The site on this MoaD family protein from Heimdallarchaeum posed a problem of mixed chemistry. Its helical face set hydrophobic side chains among charged and polar ones, with a strand and the N-terminal tail alongside. A binder had to cover the nonpolar surface while compensating any polar groups that it took out of water.

Target sequence: MSSSLPSVTVLFYSKIKQLVGKKKIDLNSDSIEDLLQKLFTLFGRSLFDELMLDEGVIKPQWRIVVNGRNINLLSGLSTKLKGGDLIAIVPAIAGG

Starting nanobody (VHH): EVQLQESGGGLVQAGGSLRLSCAASGSTSNIFSMGWYRQAPGKQREVVAVIFSDGLIVYVDSVKGRFTISRDNAKNTVYLQMNSLKPEDTAVYYCNVVLRGGGYYEEWGKGTLVTVSS

The predicted pose of the binder on its target:
Amino acid sequence: MSSSLPSVTVLFYSKIKQLVGKKKIDLNSDSIEDLLQKLFTLFGRSLFDELMLDEGVIKPQWRIVVNGRNINLLSGLSTKLKGGDLIAIVPAIAGG
Amino acid sequence: EVQLQESGGGLVQAGGSLRLSCAASGSTSNIFSMGWYRQAPGKQREVVAVIFSDGLIVYVDSVKGRFTISRDNAKNTVYLQMNSLKPEDTAVYYCNVVLRGGGYYEEWGKGTLVTVSS
């Protein structure tokens, strides 16, 4: 059984890649909020704790980027996704 | 709240089949996903198969082609058909639901033991 939602690719970096155990995953999802919930389902509490400060708030050490644009410049967690979208979960730029 | 009851575990020879069932009861209208996880002795609990409310199904690589997850929405019941069982499939199998919401809310069943003898 397949989903009717668009197929997207998620890329993982740094500590998130280590927790997930892979560089990327393909999933069906139509929003960042839906996508994150699926990732937490698949990879568990440790991923939620690393990425989220609390409900609906991404920790400041992480950024979520859709096709090169930070979701903070889009609609945040409500950002809609289309087939072929590339979502990266990356560390915020650090001075060291 | 959602309550989960697993059934269908047991002892089976390698190459055999089992079908696990998990019935969800209670406040089931906000279920985001239902799935099966397993924990072998001395190992961390791992995802086996998950079915999301939008129809997406995900399997761990080691069970693809051998296990099939399905859901009966009328009964709020998820099934795991396990074919071509191997001794490394031996584990306690747990039913899991994830609920829609702003947080990370999940409920677990008590687990059902699957033992695959060589």
């Amino acid at each position: 059984m397949s989903s009717s939602l668009p197929s997207v690719t998620v890329l993982f970096y740094s500590k998130i890649k280590q927790l997930v155990g892979k560089k990327k995953i393909d999933l069906n999802s139509d929003s960042i909020e839906d996508l994150l919930q699926k990732l937490f389902t698949l990879f568990g509490r440790s991923l939620f704790d690393e990425l989220m400060l609390d409900e609906g708030v991404i920790k400041p050490q992480w950024r979520i980027v859709v096709n090169g644009r930070n979701i903070n410049l889009l609609s945040g967690l409500s950002t809609k996704l289309k087939g072929g979208d590339l979502i990266a979960i990356v560390p915020a730029i650090a001075g060291g | 709240e959602v309550q989960l009851q697993e059934s269908g575990g047991g002892l089976v020879q390698a190459g055999g089949s089992l079908r696990l069932s998990c019935a969800a009861s209670g406040s089931t209208s906000n279920i985001f996903s239902m799935g099966w996880y397993r924990q072998a002795p001395g190992k961390q609990r791992e995802v086996v198969a998950v079915i999301f409310s939008d129809g997406l199904i995900v399997y761990v690589d080691s069970v693809k082609g051998r296990f099939t997850i399905s859901r009966d929405n009328a009964k709020n019941t998820v099934y795991l058909q396990m074919n071509s069982l191997k001794p490394e499939d031996t584990a306690v199998y747990y039913c899991n639901v994830v609920l829609r919401g702003g947080g990370y809310y999940e409920e677990w069943g008590k687990g059902t033991l699957v033992t695959v003898s060589s």

All structures and changes in binding described here were computed rather than measured. Residues are numbered sequentially along each chain, not by an antibody convention.

In the starting model, the binder's CDR2 residues Val50, Phe52 and Val58 together covered target Lys38, Thr41 and Leu42. Binder Asp54 formed a salt bridge with that lysine, and binder Phe32 and Leu56 also lay against it. Target Thr41 met the binder's Tyr37 and Val98, while binder Tyr104 rested among target Phe40, Gly44, Arg45 and Phe48. A script made each edit on the template, meaning the best design up to that point.

## Design 1: G103T

Relative to the template, G103T in CDR3 made the nanobody a poorer predicted binder and was dropped. The glycine had grazed target Gln37, Phe48 and Glu55. Threonine kept only the marginal contact with Glu55, and neighbouring binder Tyr104 lost its packing against target Gly44. A branched residue may have disturbed the loop shape that positioned the ring.

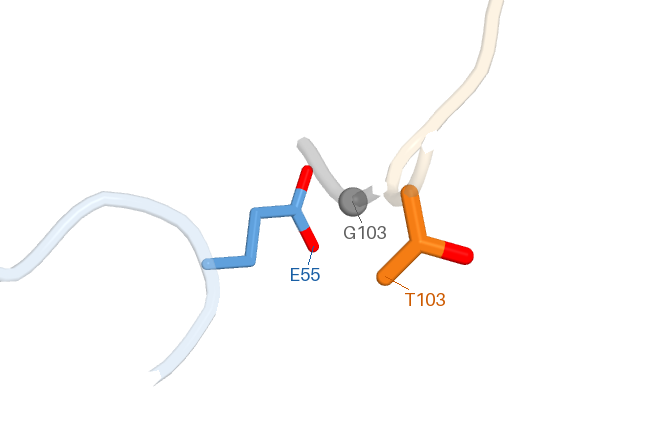
G103T is shown near target Glu55, with the old residue in gray, the new side chain in orange and the target in blue. These views use one predicted model apiece and draw its polar contacts as dashes; a bond that most other predictions lack is treated as absent in the text.

## Design 2: S33T

According to the structural model, S33T in CDR1 greatly decreased binding, so the template stood. The serine had made only glancing contact with target Thr41, and with threonine the binder could not be placed reliably. One added methyl group might have crowded the position, but there were no dependable contacts to confirm that.

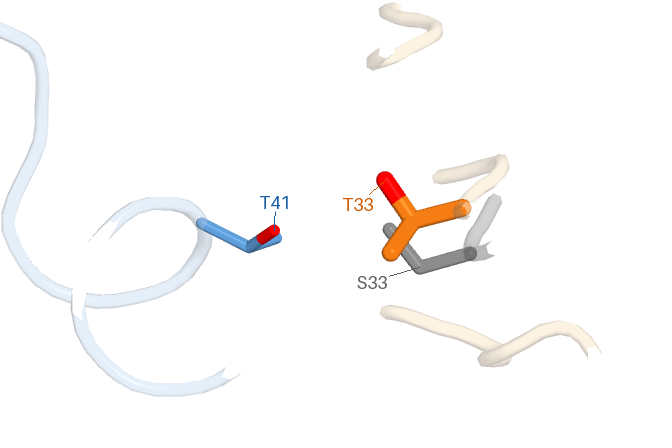
S33T is shown beside target Thr41.

## Design 3: D54N

In our computational screen, D54N in CDR2 was predicted to weaken binding severely and was discarded. Besides pairing with target Lys38, the aspartate had hydrogen-bonded to target Ser3 and rested on Leu5, although it lay near the like charge of target Asp34. The variant gave no trustworthy complex. Since asparagine is similar in shape but neutral, the salt bridge probably mattered more than any relief from repulsion.

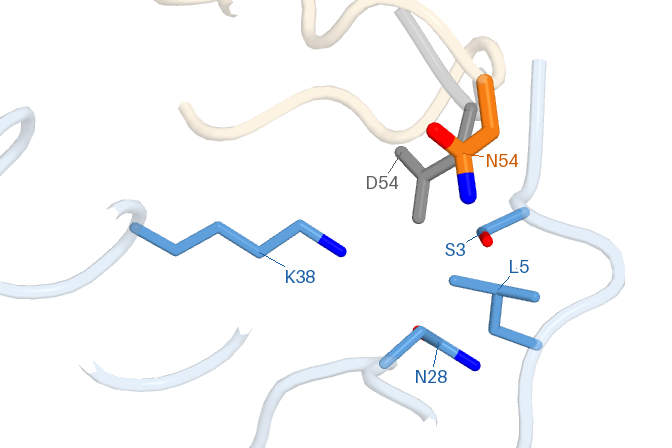
D54N is laid onto the template's pose, with target Ser3, Leu5, Asn28 and Lys38.

## Design 4: S33R

From what the model said, S33R likely diminished binding by a wide margin, and serine stayed. A long, positively charged side chain replaced one that had just brushed target Thr41, and no convincing binding arrangement emerged. Bulk or proximity to the charge of target Lys38 could have contributed, although charge could not account for the earlier threonine result.

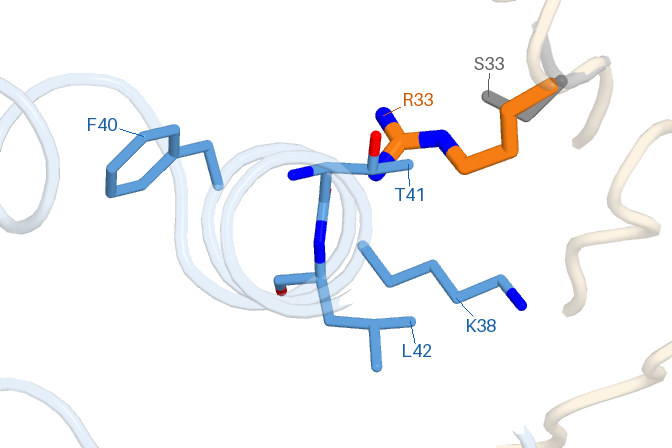
S33R is superimposed on the template's pose, with target Lys38, Phe40, Thr41 and Leu42.

## Design 5: Y105K

Compared with the template, Y105K in CDR3 gave a roughly equivalent binder in the prediction and was not adopted. Neither tyrosine nor lysine held a persistent contact with the target. That probably explained why exchanging an aromatic ring for a flexible cation mattered so little in this template.

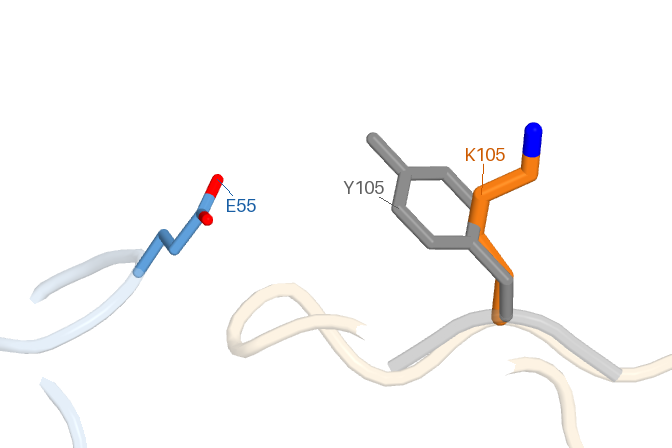
Y105K is shown with target Glu55.

## Design 6: S33H

In the structural model, S33H sharply decreased binding and was set aside. The serine's light touch on target Thr41 gave way to a complex too uncertain to interpret. Threonine, arginine and histidine differ widely in chemistry but are all larger than serine, which suggested a restriction on size or shape.

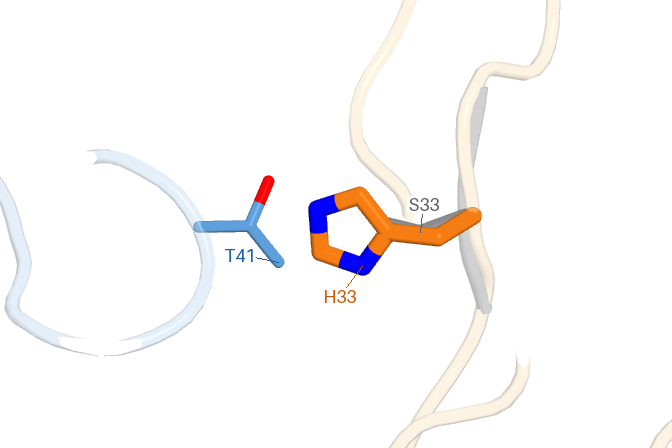
S33H is overlaid on the template's pose beside target Thr41.

## Design 7: G55A

Our screen predicted that G55A in CDR2 would leave binding about unchanged, and glycine was retained. It had skimmed target Ser2 and Ser3, and alanine added an equally faint contact with target Met1. Binder Asp54 also no longer sat close to target Asp34. The methyl group seemed to be tolerated, but neither change brought a discernible benefit.

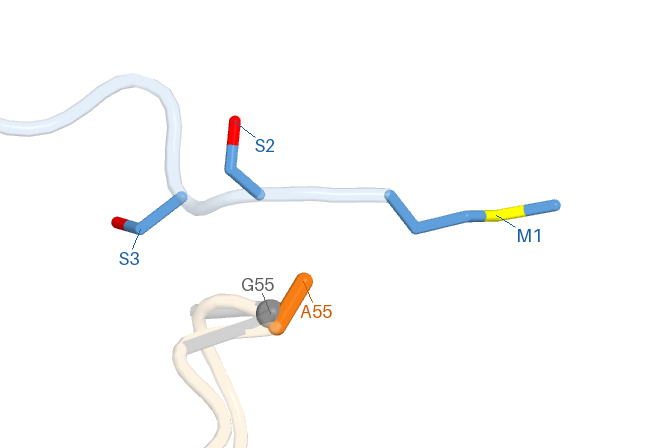
G55A is shown with target Met1, Ser2 and Ser3.

## Design 8: I57L

Judging by the model, I57L in CDR2 likely had no appreciable effect on binding, so the template stayed as it was. Isoleucine had no lasting contact with the target, and leucine only just reached target Met1. Rearranging a hydrophobic side chain at the rim of the interface presumably buried little new surface.

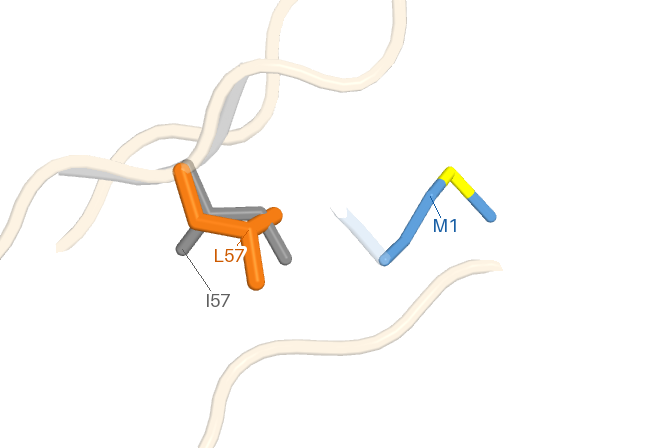
I57L is shown near target Met1.

## Design 9: L56Q

Relative to the template, L56Q in CDR2 made the nanobody a better predicted binder and was carried forward. Leucine had simply lain against target Asn28 and Lys38. Glutamine packed against Leu27 and Asn28 on the target's strand, and hydrogen-bonded to the Asn28 backbone and to Lys38. The close approach of binder Asp54 to target Asp34 also disappeared.

An amide can both donate and accept hydrogen bonds, so it probably suited this polar spot better than a hydrocarbon did. Separating the aspartates was a less likely explanation, since G55A had done that without benefit.

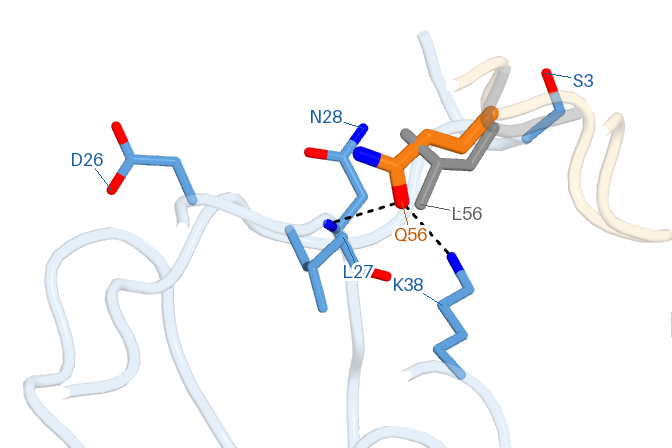
L56Q is shown among target Ser3, Asp26, Leu27, Asn28 and Lys38.

## Design 10: D54I

According to the model, D54I greatly decreased binding against the new template and was rejected. Isoleucine preserved the packing on target Leu5 but could not form the salt bridge to target Lys38. Binder Phe32, Val50 and Gln56 also lost their packing on target Asp34, Thr41 and Leu27, respectively. The charge pair may therefore have helped to seat the wider interface.

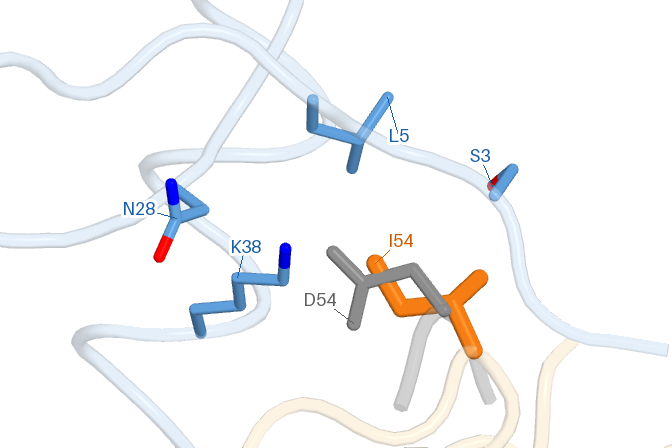
D54I is shown with target Ser3, Leu5, Asn28 and Lys38.

## Design 11: Q56K

In the screen, Q56K was predicted to weaken binding drastically, and glutamine was kept. Its amide had linked the target's Asn28 backbone and Lys38, whereas the lysine variant found no reliable placement. A lysine side chain cannot accept a hydrogen bond when charged, and here it would probably have repelled target Lys38.

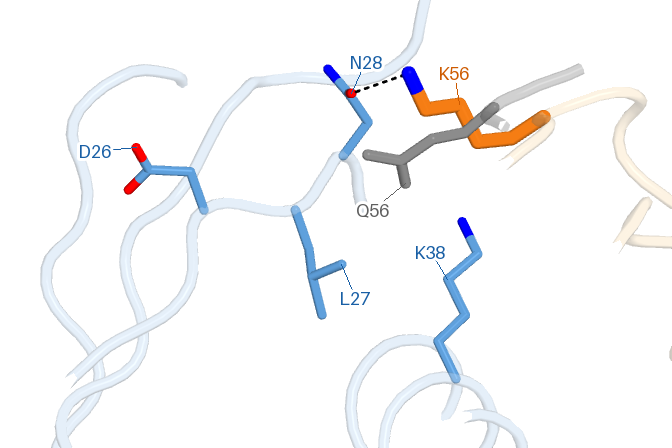
Q56K is shown with target Asp26, Leu27, Asn28 and Lys38.

## Design 12: S33P

From what the model said, S33P likely diminished binding severely, and it went no further. The faint contact with target Thr41 vanished, and adjacent binder Phe32 lost its packing on target Asp34, Gln37 and Lys38. Proline restricts the backbone and removes its amide hydrogen, so it plausibly reshaped CDR1 and drew the ring off the helix.

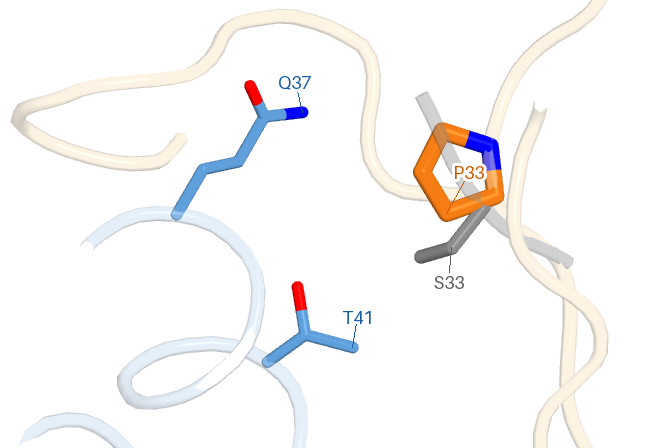
S33P is shown with target Gln37 and Thr41.

## Design 13: S33T

Against the template that now carried Gln56, S33T made a far poorer predicted binder and was again dropped. This time the complex could be interpreted. Threonine packed against target Thr41, which serine had merely grazed, binder Ile57 met target Met1, and the backbone of binder Gly101 hydrogen-bonded to target Gln37. These added contacts did not explain the result, though local strain from the branched side chain was a possibility.

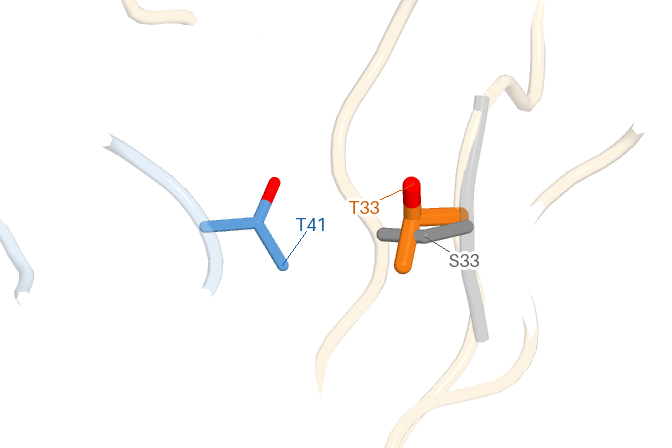
S33T is shown next to target Thr41.

## Design 14: F32Y

According to the structural model, F32Y in CDR1 decreased binding, so phenylalanine remained. Tyrosine kept the ring's packing on target Asp34, Gln37 and Lys38 and added hydrogen bonds to the side chain and backbone of Asp34. The contacts alone did not account for the decline. Perhaps the new bonds failed to repay the cost of stripping water from the hydroxyl and the carboxylate.

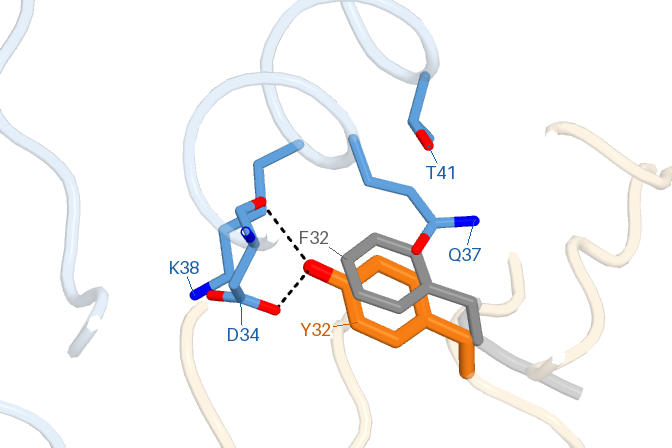
F32Y is shown with target Asp34, Gln37, Lys38 and Thr41.

## Design 15: F52M

In our screen, F52M in CDR2 was predicted to weaken binding greatly and was not kept. Methionine still touched target Lys38, Thr41 and Leu42, and binder Ser33 gained a hydrogen bond to Thr41. However, binder Gln56 lost its bond to target Lys38, and target Asp34 lost contact with binder Phe32 while coming close to the like charge of binder Asp54. A flexible chain apparently could not support its neighbours as the flat ring had.

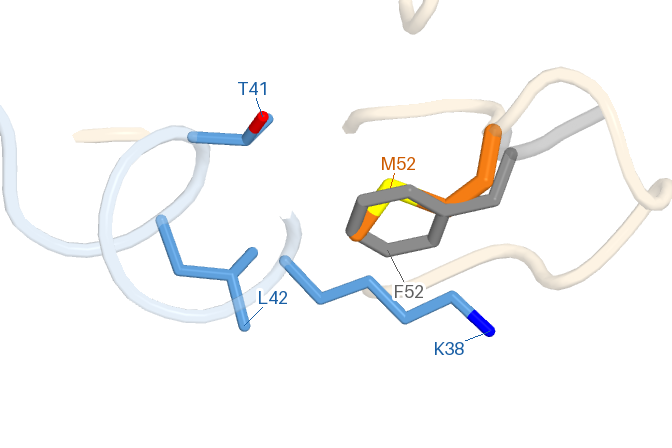
F52M is shown against target Lys38, Thr41 and Leu42.

## Design 16: F52L

By the model's account, F52L likely diminished binding steeply, leaving the template in place. Leucine reached target Lys38 and Thr41 but no longer Leu42, and binder Val50 came away from target Thr41. As with methionine, binder Ser33 gained a hydrogen bond to that threonine while binder Gln56 lost its bond to target Lys38. Together, these variants suggested that the position needed the ring's breadth as well as its hydrophobicity.

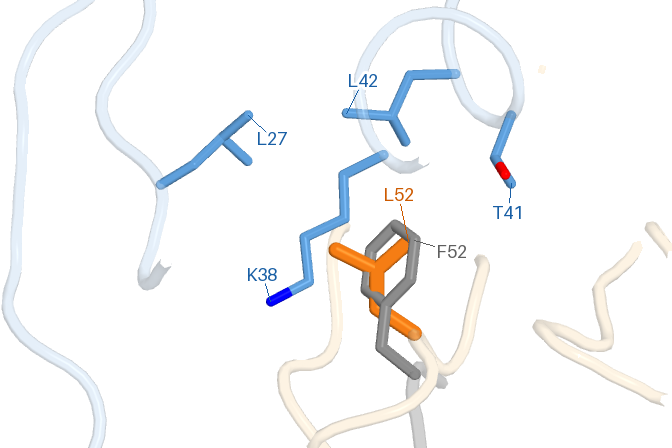
F52L is shown with target Leu27, Lys38, Thr41 and Leu42.

## Design 17: Y104F

Relative to the template, Y104F in CDR3 gave a better predicted binder, which became the new template. Removing the hydroxyl cost a hydrogen bond to the backbone of target Phe40. The ring nevertheless stayed against target Phe40, Gly44, Arg45 and Phe48 and now also met Thr41, while the residue's backbone remained hydrogen-bonded to Arg45. Phenylalanine probably settled more snugly, with no polar tip to desolvate.

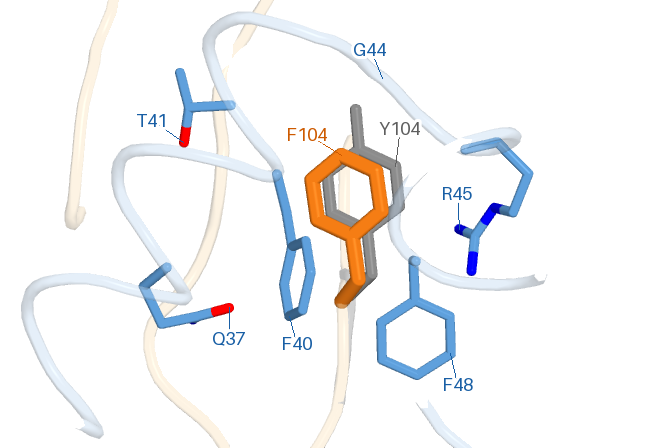
Y104F is shown among target Gln37, Phe40, Thr41, Gly44, Arg45 and Phe48.

## Design 18: D54F

In the structural model, D54F greatly decreased binding and was discarded. The ring lay on target Leu5, as aspartate had, but the hydrogen bond to target Ser3 and the salt bridge to target Lys38 were gone. A new hydrogen bond between binder Gln56 and target Asn28 did not compensate. As with asparagine and isoleucine, the missing negative charge was the likeliest cause.

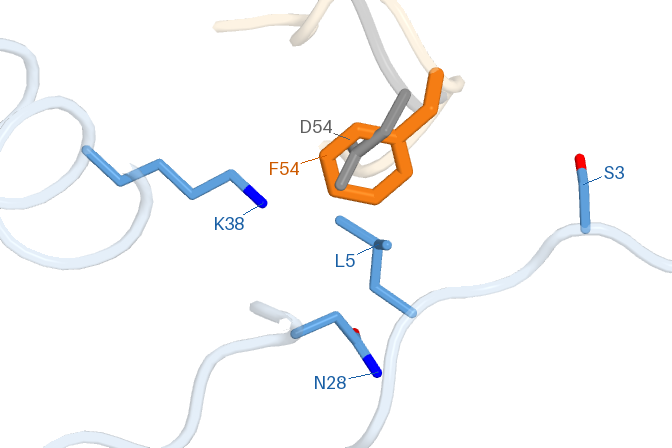
D54F is shown with target Ser3, Leu5, Asn28 and Lys38.

## The resulting nanobody

The best design overall was design 17, which carried L56Q and Y104F and was predicted to bind far better than the starting nanobody. Its confidently modelled interface also included a backbone hydrogen bond between binder Gly102 and target Gly56, and a hydrogen bond between binder Tyr105 and target Glu55.

Final sequence: EVQLQESGGGLVQAGGSLRLSCAASGSTSNIFSMGWYRQAPGKQREVVAVIFSDGQIVYVDSVKGRFTISRDNAKNTVYLQMNSLKPEDTAVYYCNVVLRGGGFYEEWGKGTLVTVSS

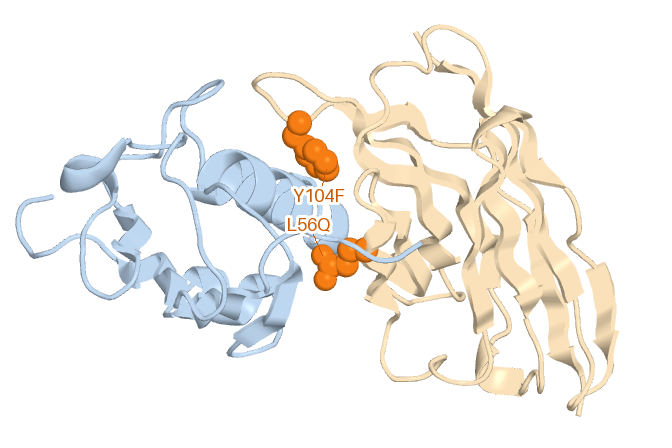
The whole final complex is shown with the target in pale blue, the binder in pale orange and the side chains changed by L56Q and Y104F as orange spheres.

## What this target wants

The predictions favored plain aromatic rings against the target's helical surface: binder Phe32 on Asp34, Gln37 and Lys38, binder Phe52 on Lys38, Thr41 and Leu42, and binder Phe104 in the patch between Phe40 and Phe48. Around target Lys38, they favored complementary polar groups, namely a carboxylate at binder position 54 and a neutral amide at 56 that also reached the target's strand. Binder Tyr37, Val50, Val58 and Val98 completed the cover of target Thr41 and Leu42, although they were never varied.

Small residues were preferred beside the binder's rings, with serine ahead of every replacement tried at 33 and glycine ahead of threonine at 103. Binder positions 55, 57 and 105 each tolerated the one edit tried, without gain. The changes to avoid in the binder, on these predictions, were removing the charge at 54, placing lysine at 56, exchanging the ring at 52 for a nonaromatic chain, and enlarging or constraining residue 33. Tyrosine at 32 or 104 was also disfavored, even though its hydroxyl found a hydrogen-bonding partner in both places.